Scientist: Our target is an acyl carrier protein from Micromonospora: MSATTWPAPFEAILRRYLAAVSTDEDVPAEPLVDLGLDSLRATALLTELEKEFGVDFGDEVLDPALFSSAGHMWTVVQGLMGDSSSRAPQ

The starting antibody Fv is: VH: QVQLVQSGAEVKKPGSSVKVSCKASGYSSYRVELSWVRQAPGQGLEYLGYIFPLIGFINYNDKFKGRVTITADKSTSTAYMELSSLRSEDTAVYYCAREDLSNTEPSKQVWGQGTMVTVSS VL: DVVMTQSPLSLPVTLGQPASISCRSSQSLLDVNGNNILYWFQQRPGQSPRRLIYKASNLDSGVPDRFSGSGSGTDFTLKISRVEAEDVGVYYCMQRQQPPLTFGQGTKLEIK

Co-folded model of the target and the binder:
């Protein structure tokens, strides 16, 4: 349970952009740049997460810590989902 | 609008180093990628490297064998490219280009005015 | 490195006539989402380059609709439906699918 706290859709999206992670290993807790993420793939990853989870990565959450680990990224996505669910849809 | 202003032209001796700056004016953001491209007289474009500070990623063209160092200073909105062990074939105009990541497509792209670096003995 | 090969390298065109520039890559430029990570740039005499086309076929903001891009995988084309005097310059394709970023050799478009 505590080894992974993110849902399967998040992991599926994440793995599409982490070239250094084998399909038969768990996603390491390393910075995403060390797992094969580059600038182009980072942009695509954020876009796909926005679509999947109905969130918007605004400037206030786009900082270096966002990519420091998969767990931290999920924590940010969860926070954005909580903010969205507390507001009426536009 | 973001504009990129590069440092002035330089004349250098072989074996020395040059450091070109690229300063963004206008809105500054963490969501930027900055690339360095050069163009020798009468020649095409050649990629040197880029920096993407959001994830701490730097990519270099291995052709330069570690002679290129790219850095960025967010507090001054300035990026730098340093090319060491200069040779006459490094004579070129050096450009910076900036791509701003946003939720909209297309992303914005802006080029600096270029910096002429002349390497001569 | 991915090699980008443009043809022709020199393109004299009569004003008002169409122009076509080919770009071929040594590897597929398709990403995991089916986008072609191929870009076209224009460099007018004495100016910095500017992007015209992103992801093979999408016009950048402020680019006239007489420009169009097409192709997929390894073969790409930039077309100008009717060449105007302001179109003189050098055109480059560039791939970003596989670092390092690589450019084609350039195609010099001139009015004959």
């Amino acid at each position: 349970m505590s080894a992974t706290t993110w849902p399967a859709p998040f992991e599926a999206i994440l793995r599409r952009y982490l070239a250094a992670v084998s399909t038969d290993e768990d996603v390491p807790a390393e910075p995403l740049v060390d797992l094969g993420l580059d600038s182009l793939r980072a942009t695509a990853l954020l876009t796909e997460l926005e679509k999947e989870f109905g969130v918007d990565f605004g400037d206030e959450v786009l900082d270096p810590a966002l990519f420091s680990s998969a767990g931290h990224m999920w924590t940010v996505v969860q926070g954005l989902m909580g903010d969205s669910s507390s507001r009426a849809p536009q | 609008q973001v504009q990129l202003v590069q440092s002035g032209a330089e004349v250098k001796k072989p074996g020395s180093s040059v450091k070109v700056s690229c300063k963004a004016s206008g809105y500054s953001s963490y969501r930027v990628e900055l690339s360095w491209v050069r163009q020798a007289p009468g020649q095409g474009l050649e990629y040197l490297g880029y920096i993407f500070p959001l994830i701490g990623f730097i990519n270099y063209n291995d052709k330069f064998k570690g002679r290129v160092t790219i850095t960025a200073d967010k507090s001054t909105s300035t990026a730098y490219m340093e090319l060491s062990s200069l040779r006459s074939e490094d004579t070129a105009v050096y450009y910076c280009a900036r791509e701003d990541l946003s939720n909209t497509e297309p992303s914005k792209q802006v080029w600096g005015q270029g910096t002429m670096v002349t390497v001569s003995s | 490195d991915v090699v980008m090969t443009q043809s022709p390298l020199s393109l004299p065109v009569t004003l008002g006539q169409p122009a076509s520039i080919s770009c071929r890559s040594s590897q597929s430029l398709l990403d995991v989402n089916g986008n072609n990570i191929l870009y076209w740039f224009q460099q007018r005499p004495g100016q910095s380059p500017r992007r015209l086309i992103y992801k093979a076929s999408n016009l950048d903001s402020g680019v006239p609709d007489r420009f169009s891009g097409s192709g997929s995988g390894t073969d790409f084309t930039l077309k100008i439906s009717r060449v105007e005097a302001e179109d003189v310059g050098v055109y480059y394709c560039m791939q970003r699918q596989q670092p390092p970023l690589t450019f084609g050799q350039g195609t010099k478009l001139e009015i004959k």

Where does it sit?

Colleague: On a largely helical patch around target Ser39 and Leu40, numbering each chain sequentially. All structures and binding changes here come from computation, without measurement to confirm them.

Scientist: What does light R96H do?

Colleague: Light Arg96 hydrogen-bonds to target Ser39. With histidine, predicted binding is stronger, and this becomes the working design. The ring rests against target Leu40, which may suit it better than a long, charged chain.

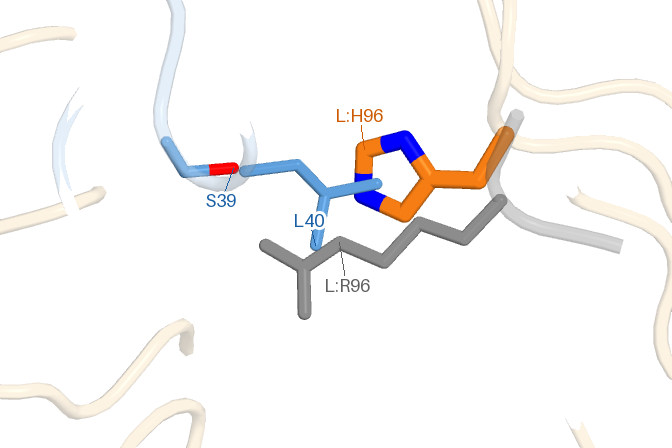
Light R96H is shown by target Ser39 and Leu40, with the old side chain gray, the new orange and the target blue. Throughout, dashed lines are the polar contacts of just the one model drawn; a bond that most other predictions lack is treated as absent in the text.

Scientist: And heavy Y30R with light I37F?

Colleague: The tyrosine lies against target Asp59 and Leu62; the isoleucine grazes Leu40. Predicted affinity falls. No reliable pose emerges, and neither mutation can be singled out.

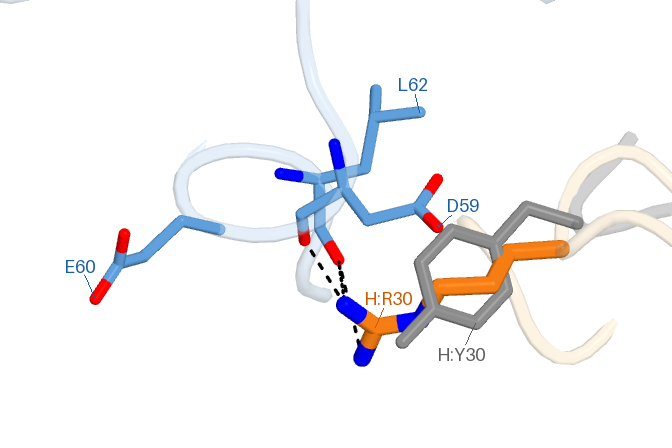
Heavy Y30R appears with target Asp59, Glu60 and Leu62.

Scientist: Heavy F52L?

Colleague: Heavy Phe52 covers target Ser39. Leucine brings a large predicted loss and an uncertain pose, suggesting the flat ring matters beyond being hydrophobic.

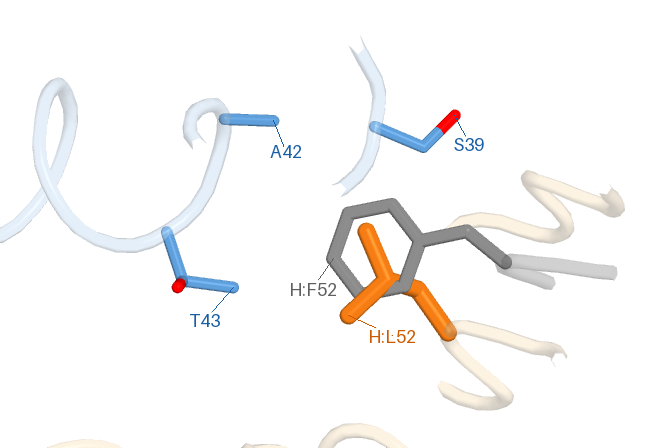
Heavy F52L appears with target Ser39, Ala42 and Thr43.

Scientist: What about heavy L101F?

Colleague: The leucine touches target Ser39, Leu40 and Thr43. This candidate is a poorer predicted binder, without a dependable pose. Perhaps the ring fits badly among its present neighbors.

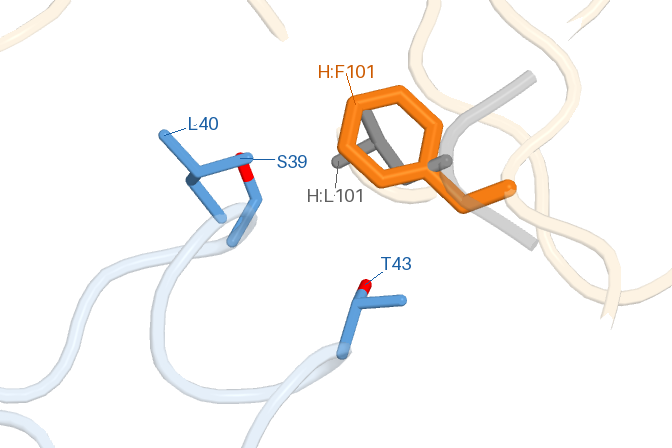
Heavy L101F appears with target Ser39, Leu40 and Thr43.

Scientist: Light N33Y, Y39V and P99K together?

Colleague: The asparagine hydrogen-bonds to target Tyr17, the tyrosine has no lasting contact, and the proline brushes target Asp38. Predicted binding is much weaker. Losing that bond could contribute, but the pose is unresolved.

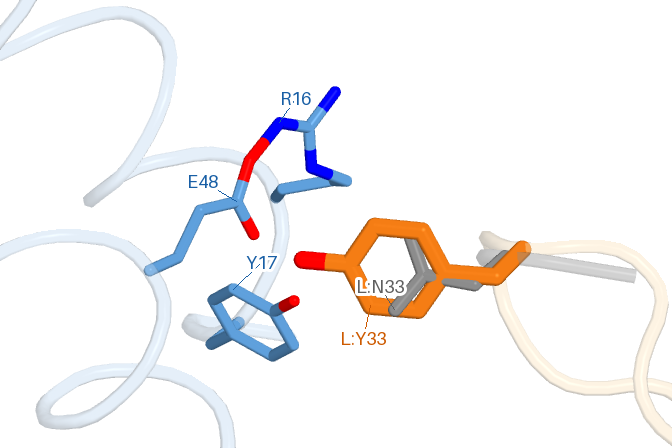
Light N33Y is overlaid on the earlier pose by target Arg16, Tyr17 and Glu48.

Scientist: Heavy F57Y?

Colleague: The phenylalanine leans on target Val33 and Asp38. Predicted affinity is essentially unchanged, so phenylalanine stays. Tyrosine keeps both contacts, its hydroxyl apparently adding little.

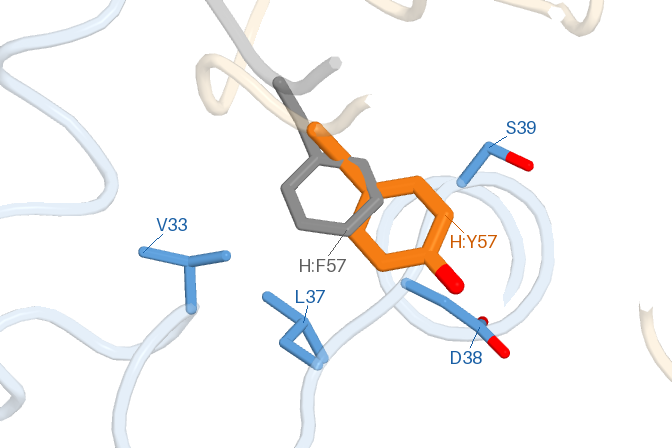
Heavy F57Y appears with target Val33, Leu37, Asp38 and Ser39.

Scientist: How about heavy F52S and L101I with light V32Y?

Colleague: The heavy residues meet target Ser39, the leucine also Leu40 and Thr43; the valine touches target Arg16 and Tyr17. The result is a predicted loss, with no trustworthy structure to explain it.

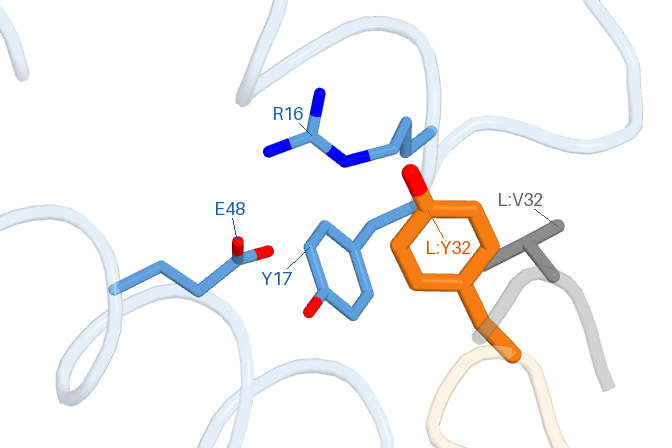
Light V32Y appears with target Arg16, Tyr17 and Glu48.

Scientist: Heavy F52T alone?

Colleague: This replaces the ring over target Ser39, and predicted affinity falls. Placement is uncertain; threonine probably cannot supply the same broad packing surface.

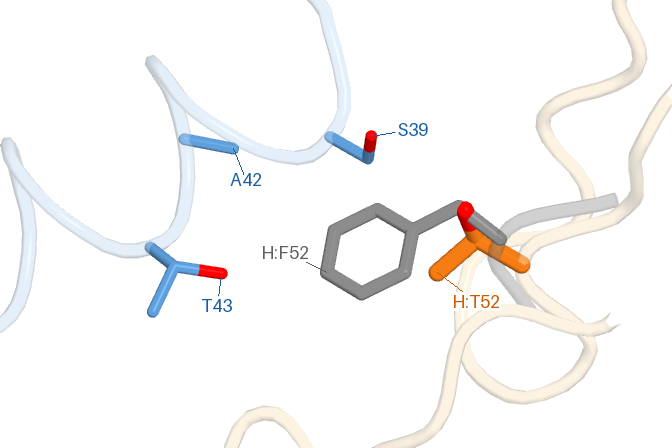
Heavy F52T is overlaid on the earlier pose by target Ser39, Ala42 and Thr43.

Scientist: Heavy F57N and L101Q, plus light I37L?

Colleague: The phenylalanine contacts target Val33 and Asp38, the leucine Ser39, Leu40 and Thr43, and the isoleucine just reaches Leu40. This is a far poorer predicted binder, with no settled pose. Making two packing residues polar may be responsible.

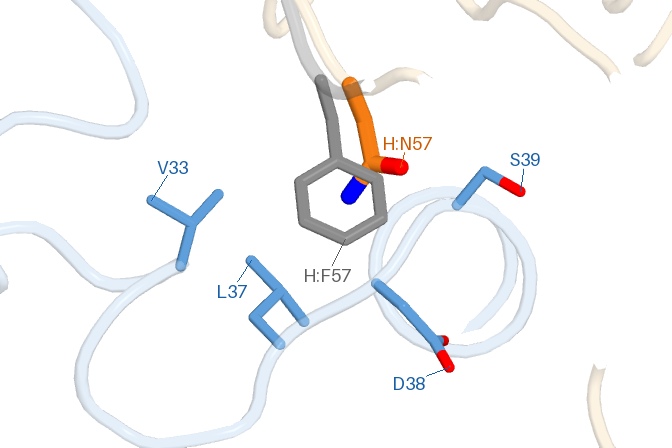
Heavy F57N appears with target Val33, Leu37, Asp38 and Ser39.

Scientist: Heavy Y30K with F57L?

Colleague: The tyrosine rests on target Asp59 and Leu62, the phenylalanine on Val33 and Asp38. Predicted affinity rises sharply, and both mutations enter the working design. Those contacts persist, and lysine adds hydrogen bonds to the backbone of target Asp59 and Leu62. Its amine suits backbone carbonyls, a plausible reason, though the mutations are not separated.

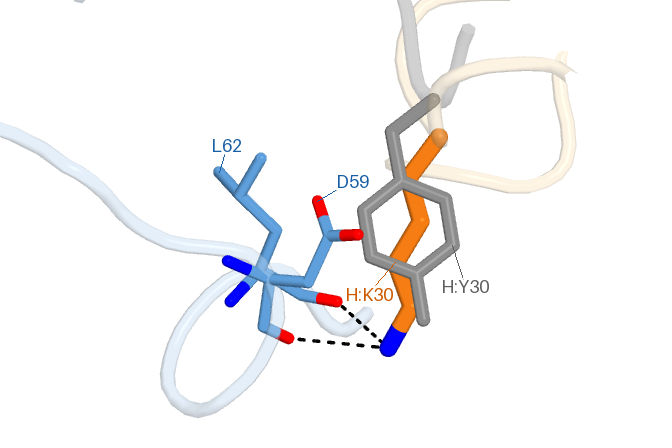
Heavy Y30K appears with target Asp59 and Leu62.

Scientist: Heavy R31N and F52G with light Q98H?

Colleague: The arginine forms a salt bridge with target Glu50 and touches Leu46 and Leu62. The phenylalanine covers target Ser39; the glutamine has no consistent partner. Predicted binding is far weaker. The pose is unclear, but removing both charge and ring is probably costly.

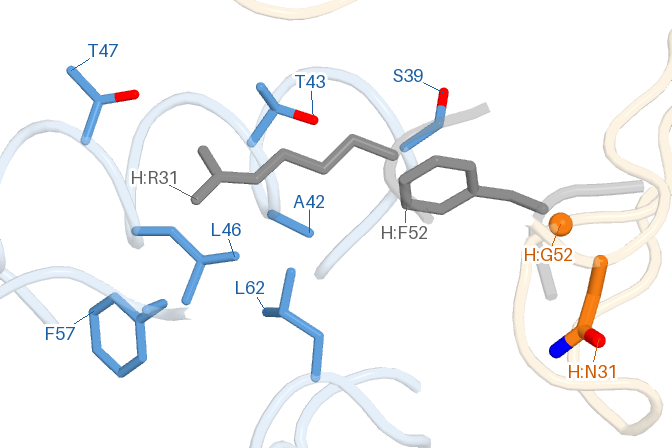
Heavy R31N and F52G are overlaid on the earlier pose by target Ser39, Leu46, Leu62 and neighbors.

Scientist: What does heavy E33D do?

Colleague: The glutamate hydrogen-bonds to target Ser39. Shortening it gives a predicted loss. Aspartate keeps the bond, so the contacts don't explain the difference.

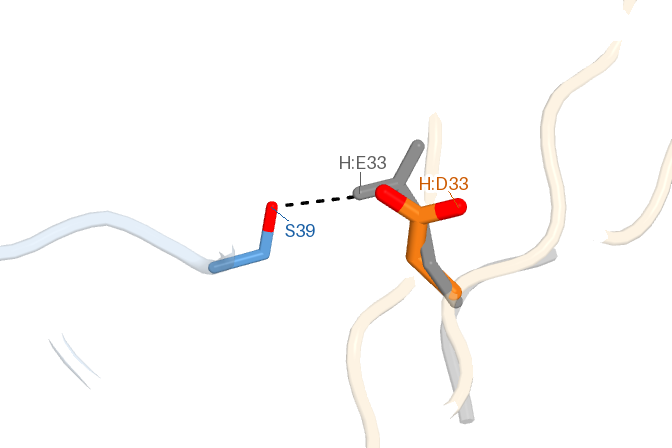
Heavy E33D appears with target Ser39.

Scientist: Heavy K30R, R31E and F52L?

Colleague: The lysine holds the target backbone at Asp59 and Leu62, the arginine pairs with Glu50, and the ring covers Ser39. Predicted affinity falls steeply. In a shifted pose, heavy Arg30 takes over target Glu50 and bonds to Thr47, heavy Glu31 meets target Thr43, and heavy Leu52 still touches target Ser39. Heavy Leu54 and Ile55 lose contacts. Reversing a charge near target Glu50 may encourage the shift.

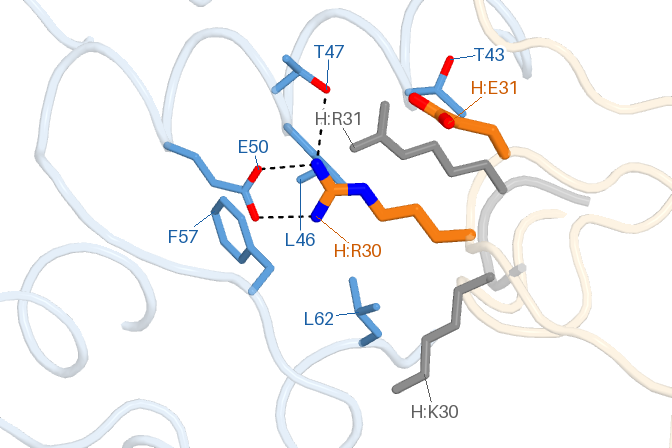
Heavy K30R and R31E appear near target Thr43, Thr47 and Glu50, with the old binder overlaid on the new pose.

Scientist: Heavy L57F and L101F with light Y39W?

Colleague: Heavy Leu57 touches target Val33 and Asp38, heavy Leu101 meets target Ser39, Leu40 and Thr43, and light Tyr39 skims target Leu40. This is a better predicted binder, and all three carry forward. The replacements keep those contacts, except that heavy Phe101 leaves target Ser39. Light Gln97's backbone gains a hydrogen bond to target Arg41, while heavy Lys30 loses packing against target Asp59. Since L101F alone gives a predicted loss, its effect may depend on its surroundings.

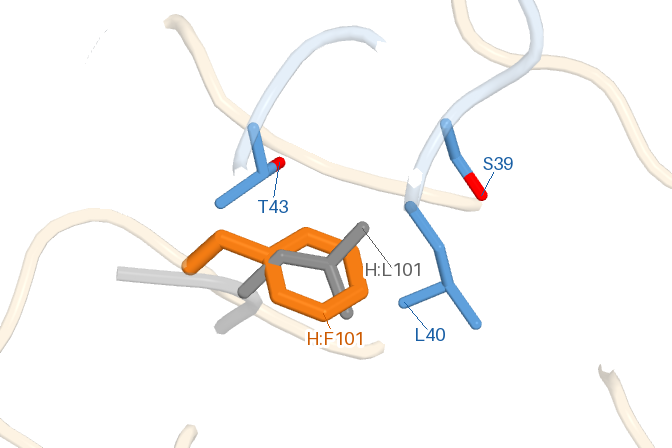
Heavy L101F appears with target Ser39, Leu40 and Thr43.

Scientist: Heavy K30W with light V32M?

Colleague: The lysine bonds to the backbone of target Asp59 and Leu62; the valine touches target Arg16 and Tyr17. The predicted loss is large. Methionine keeps valine's partners, but tryptophan moves to target Asp63 and Pro64. Heavy Tyr50 loses its packing and backbone bond with target Ser39, and light Gln97 releases target Arg41. The missing hydrogen bonds probably matter.

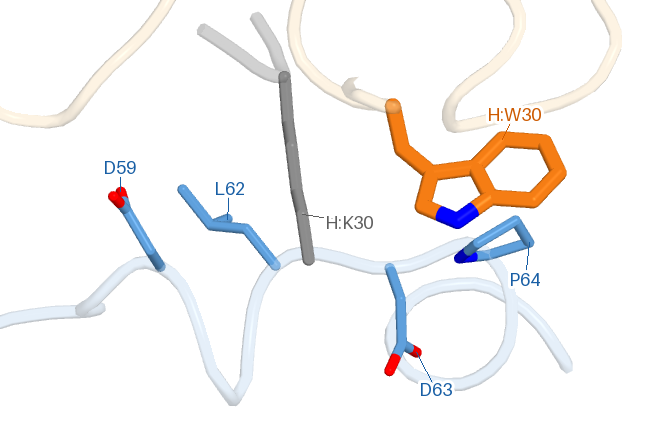
Heavy K30W appears with target Asp59, Leu62, Asp63 and Pro64.

Scientist: And light P99H?

Colleague: The proline only grazes target Asp38. Predicted binding holds about level, and the working design stays. Histidine packs against that aspartate, but light Gln97's bond to target Arg41 disappears, perhaps an even trade.

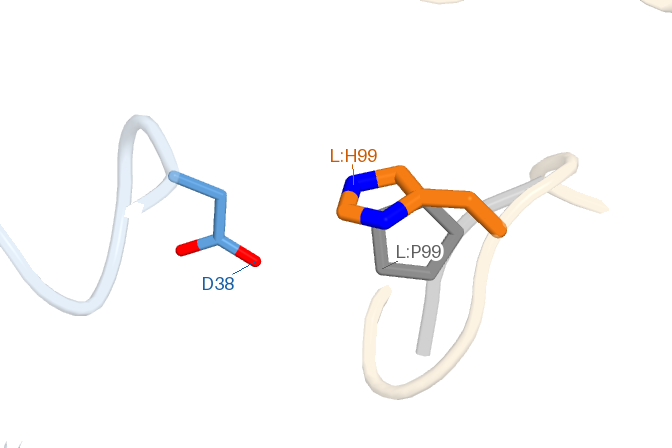
Light P99H appears with target Asp38.

Scientist: Heavy R31I, I55R and F101N?

Colleague: On the target, the arginine engages Glu50, Leu62 and the Phe57 backbone; the isoleucine nestles among Val33, Leu37, Asp38, Ala42 and Phe67; and the phenylalanine covers Leu40 and Thr43. Predicted binding is much weaker, with no convincing pose. Putting a charge into that mostly nonpolar patch is one possible cause.

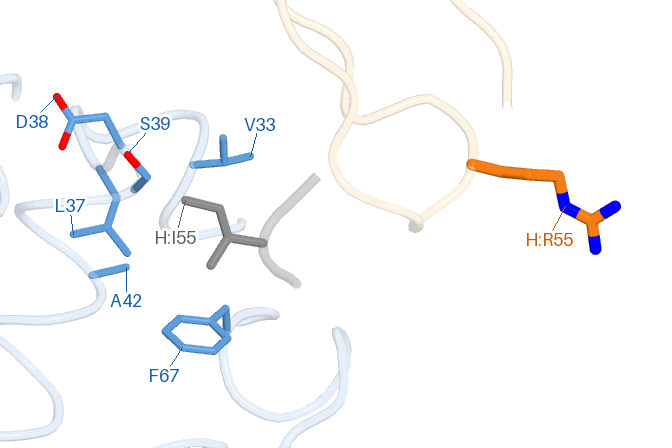
Heavy I55R is overlaid on the earlier pose by target Val33, Leu37, Phe67 and neighbors.

Scientist: Heavy F57I, F101L and N103L?

Colleague: The first ring touches target Val33 and Asp38, the second Leu40 and Thr43; the asparagine lacks a stable contact. This candidate is a much poorer predicted binder. The rings' replacements keep their partners, heavy Leu101 adds target Ser39, and heavy Leu103 meets target Thr47 and Glu50. However, heavy Ile55 loses target Leu37, and light Val32 loses target Arg16. Those losses, or a nonpolar group crowding the glutamate, could contribute.

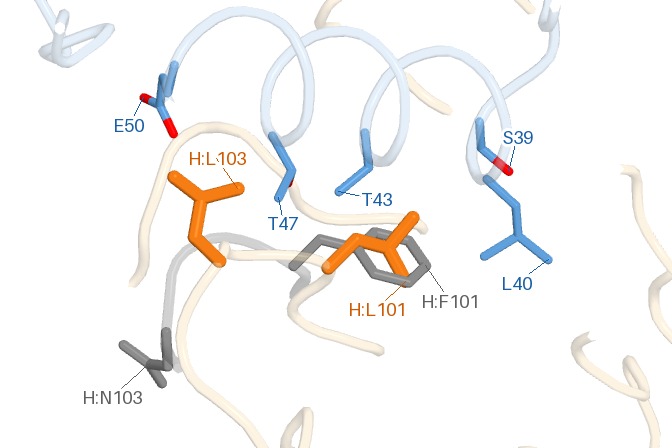
Heavy F101L and N103L appear with target Ser39, Leu40, Thr43, Thr47 and Glu50.

Scientist: Which design ranks highest overall?

Colleague: The one carrying heavy Y30K and L101F with light Y39W and R96H. Its predicted binding is far stronger than the start's, and its interface is modelled with confidence: VH: QVQLVQSGAEVKKPGSSVKVSCKASGYSSKRVELSWVRQAPGQGLEYLGYIFPLIGFINYNDKFKGRVTITADKSTSTAYMELSSLRSEDTAVYYCAREDFSNTEPSKQVWGQGTMVTVSS VL: DVVMTQSPLSLPVTLGQPASISCRSSQSLLDVNGNNILWWFQQRPGQSPRRLIYKASNLDSGVPDRFSGSGSGTDFTLKISRVEAEDVGVYYCMQHQQPPLTFGQGTKLEIK

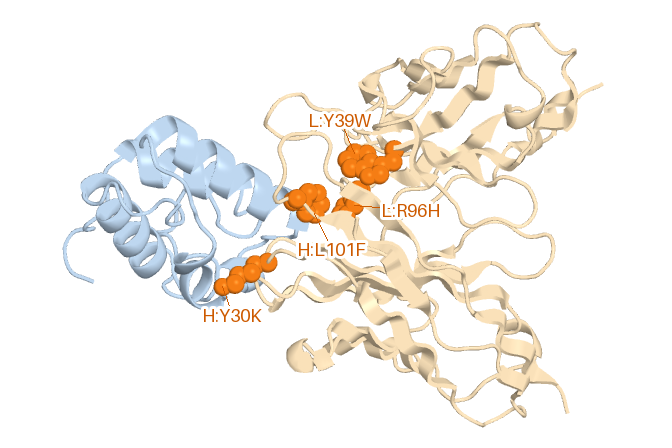
The final complex shows the target pale blue, the binder pale orange and side chains differing from the start as orange spheres.

Scientist: So what does this target want?

Colleague: The predictions favor surrounding target Ser39 with hydrogen bonds from heavy Glu33 and Tyr50 and the ring of heavy Phe52. Nonpolar heavy Leu54 and Ile55 cover the patch around target Phe67, while heavy position 57 accommodates phenylalanine, tyrosine or leucine. Target Leu40 takes light His96 and heavy Phe101, the latter favored only in combination, alongside light Trp39 and heavy Phe57. Light Val32 and Asn33 hold target Arg16 and Tyr17.

They also favor two long, positive side chains: heavy Lys30 for the target backbone at Asp59 and Leu62, and heavy Arg31 for target Glu50. They argue against replacing heavy Phe52 or shortening heavy Glu33. Less certainly, because the mutations come in groups, they disfavor arginine or tryptophan at heavy 30, removing the positive charge at heavy 31, and putting charged or amide side chains at heavy 55, 57 or 101.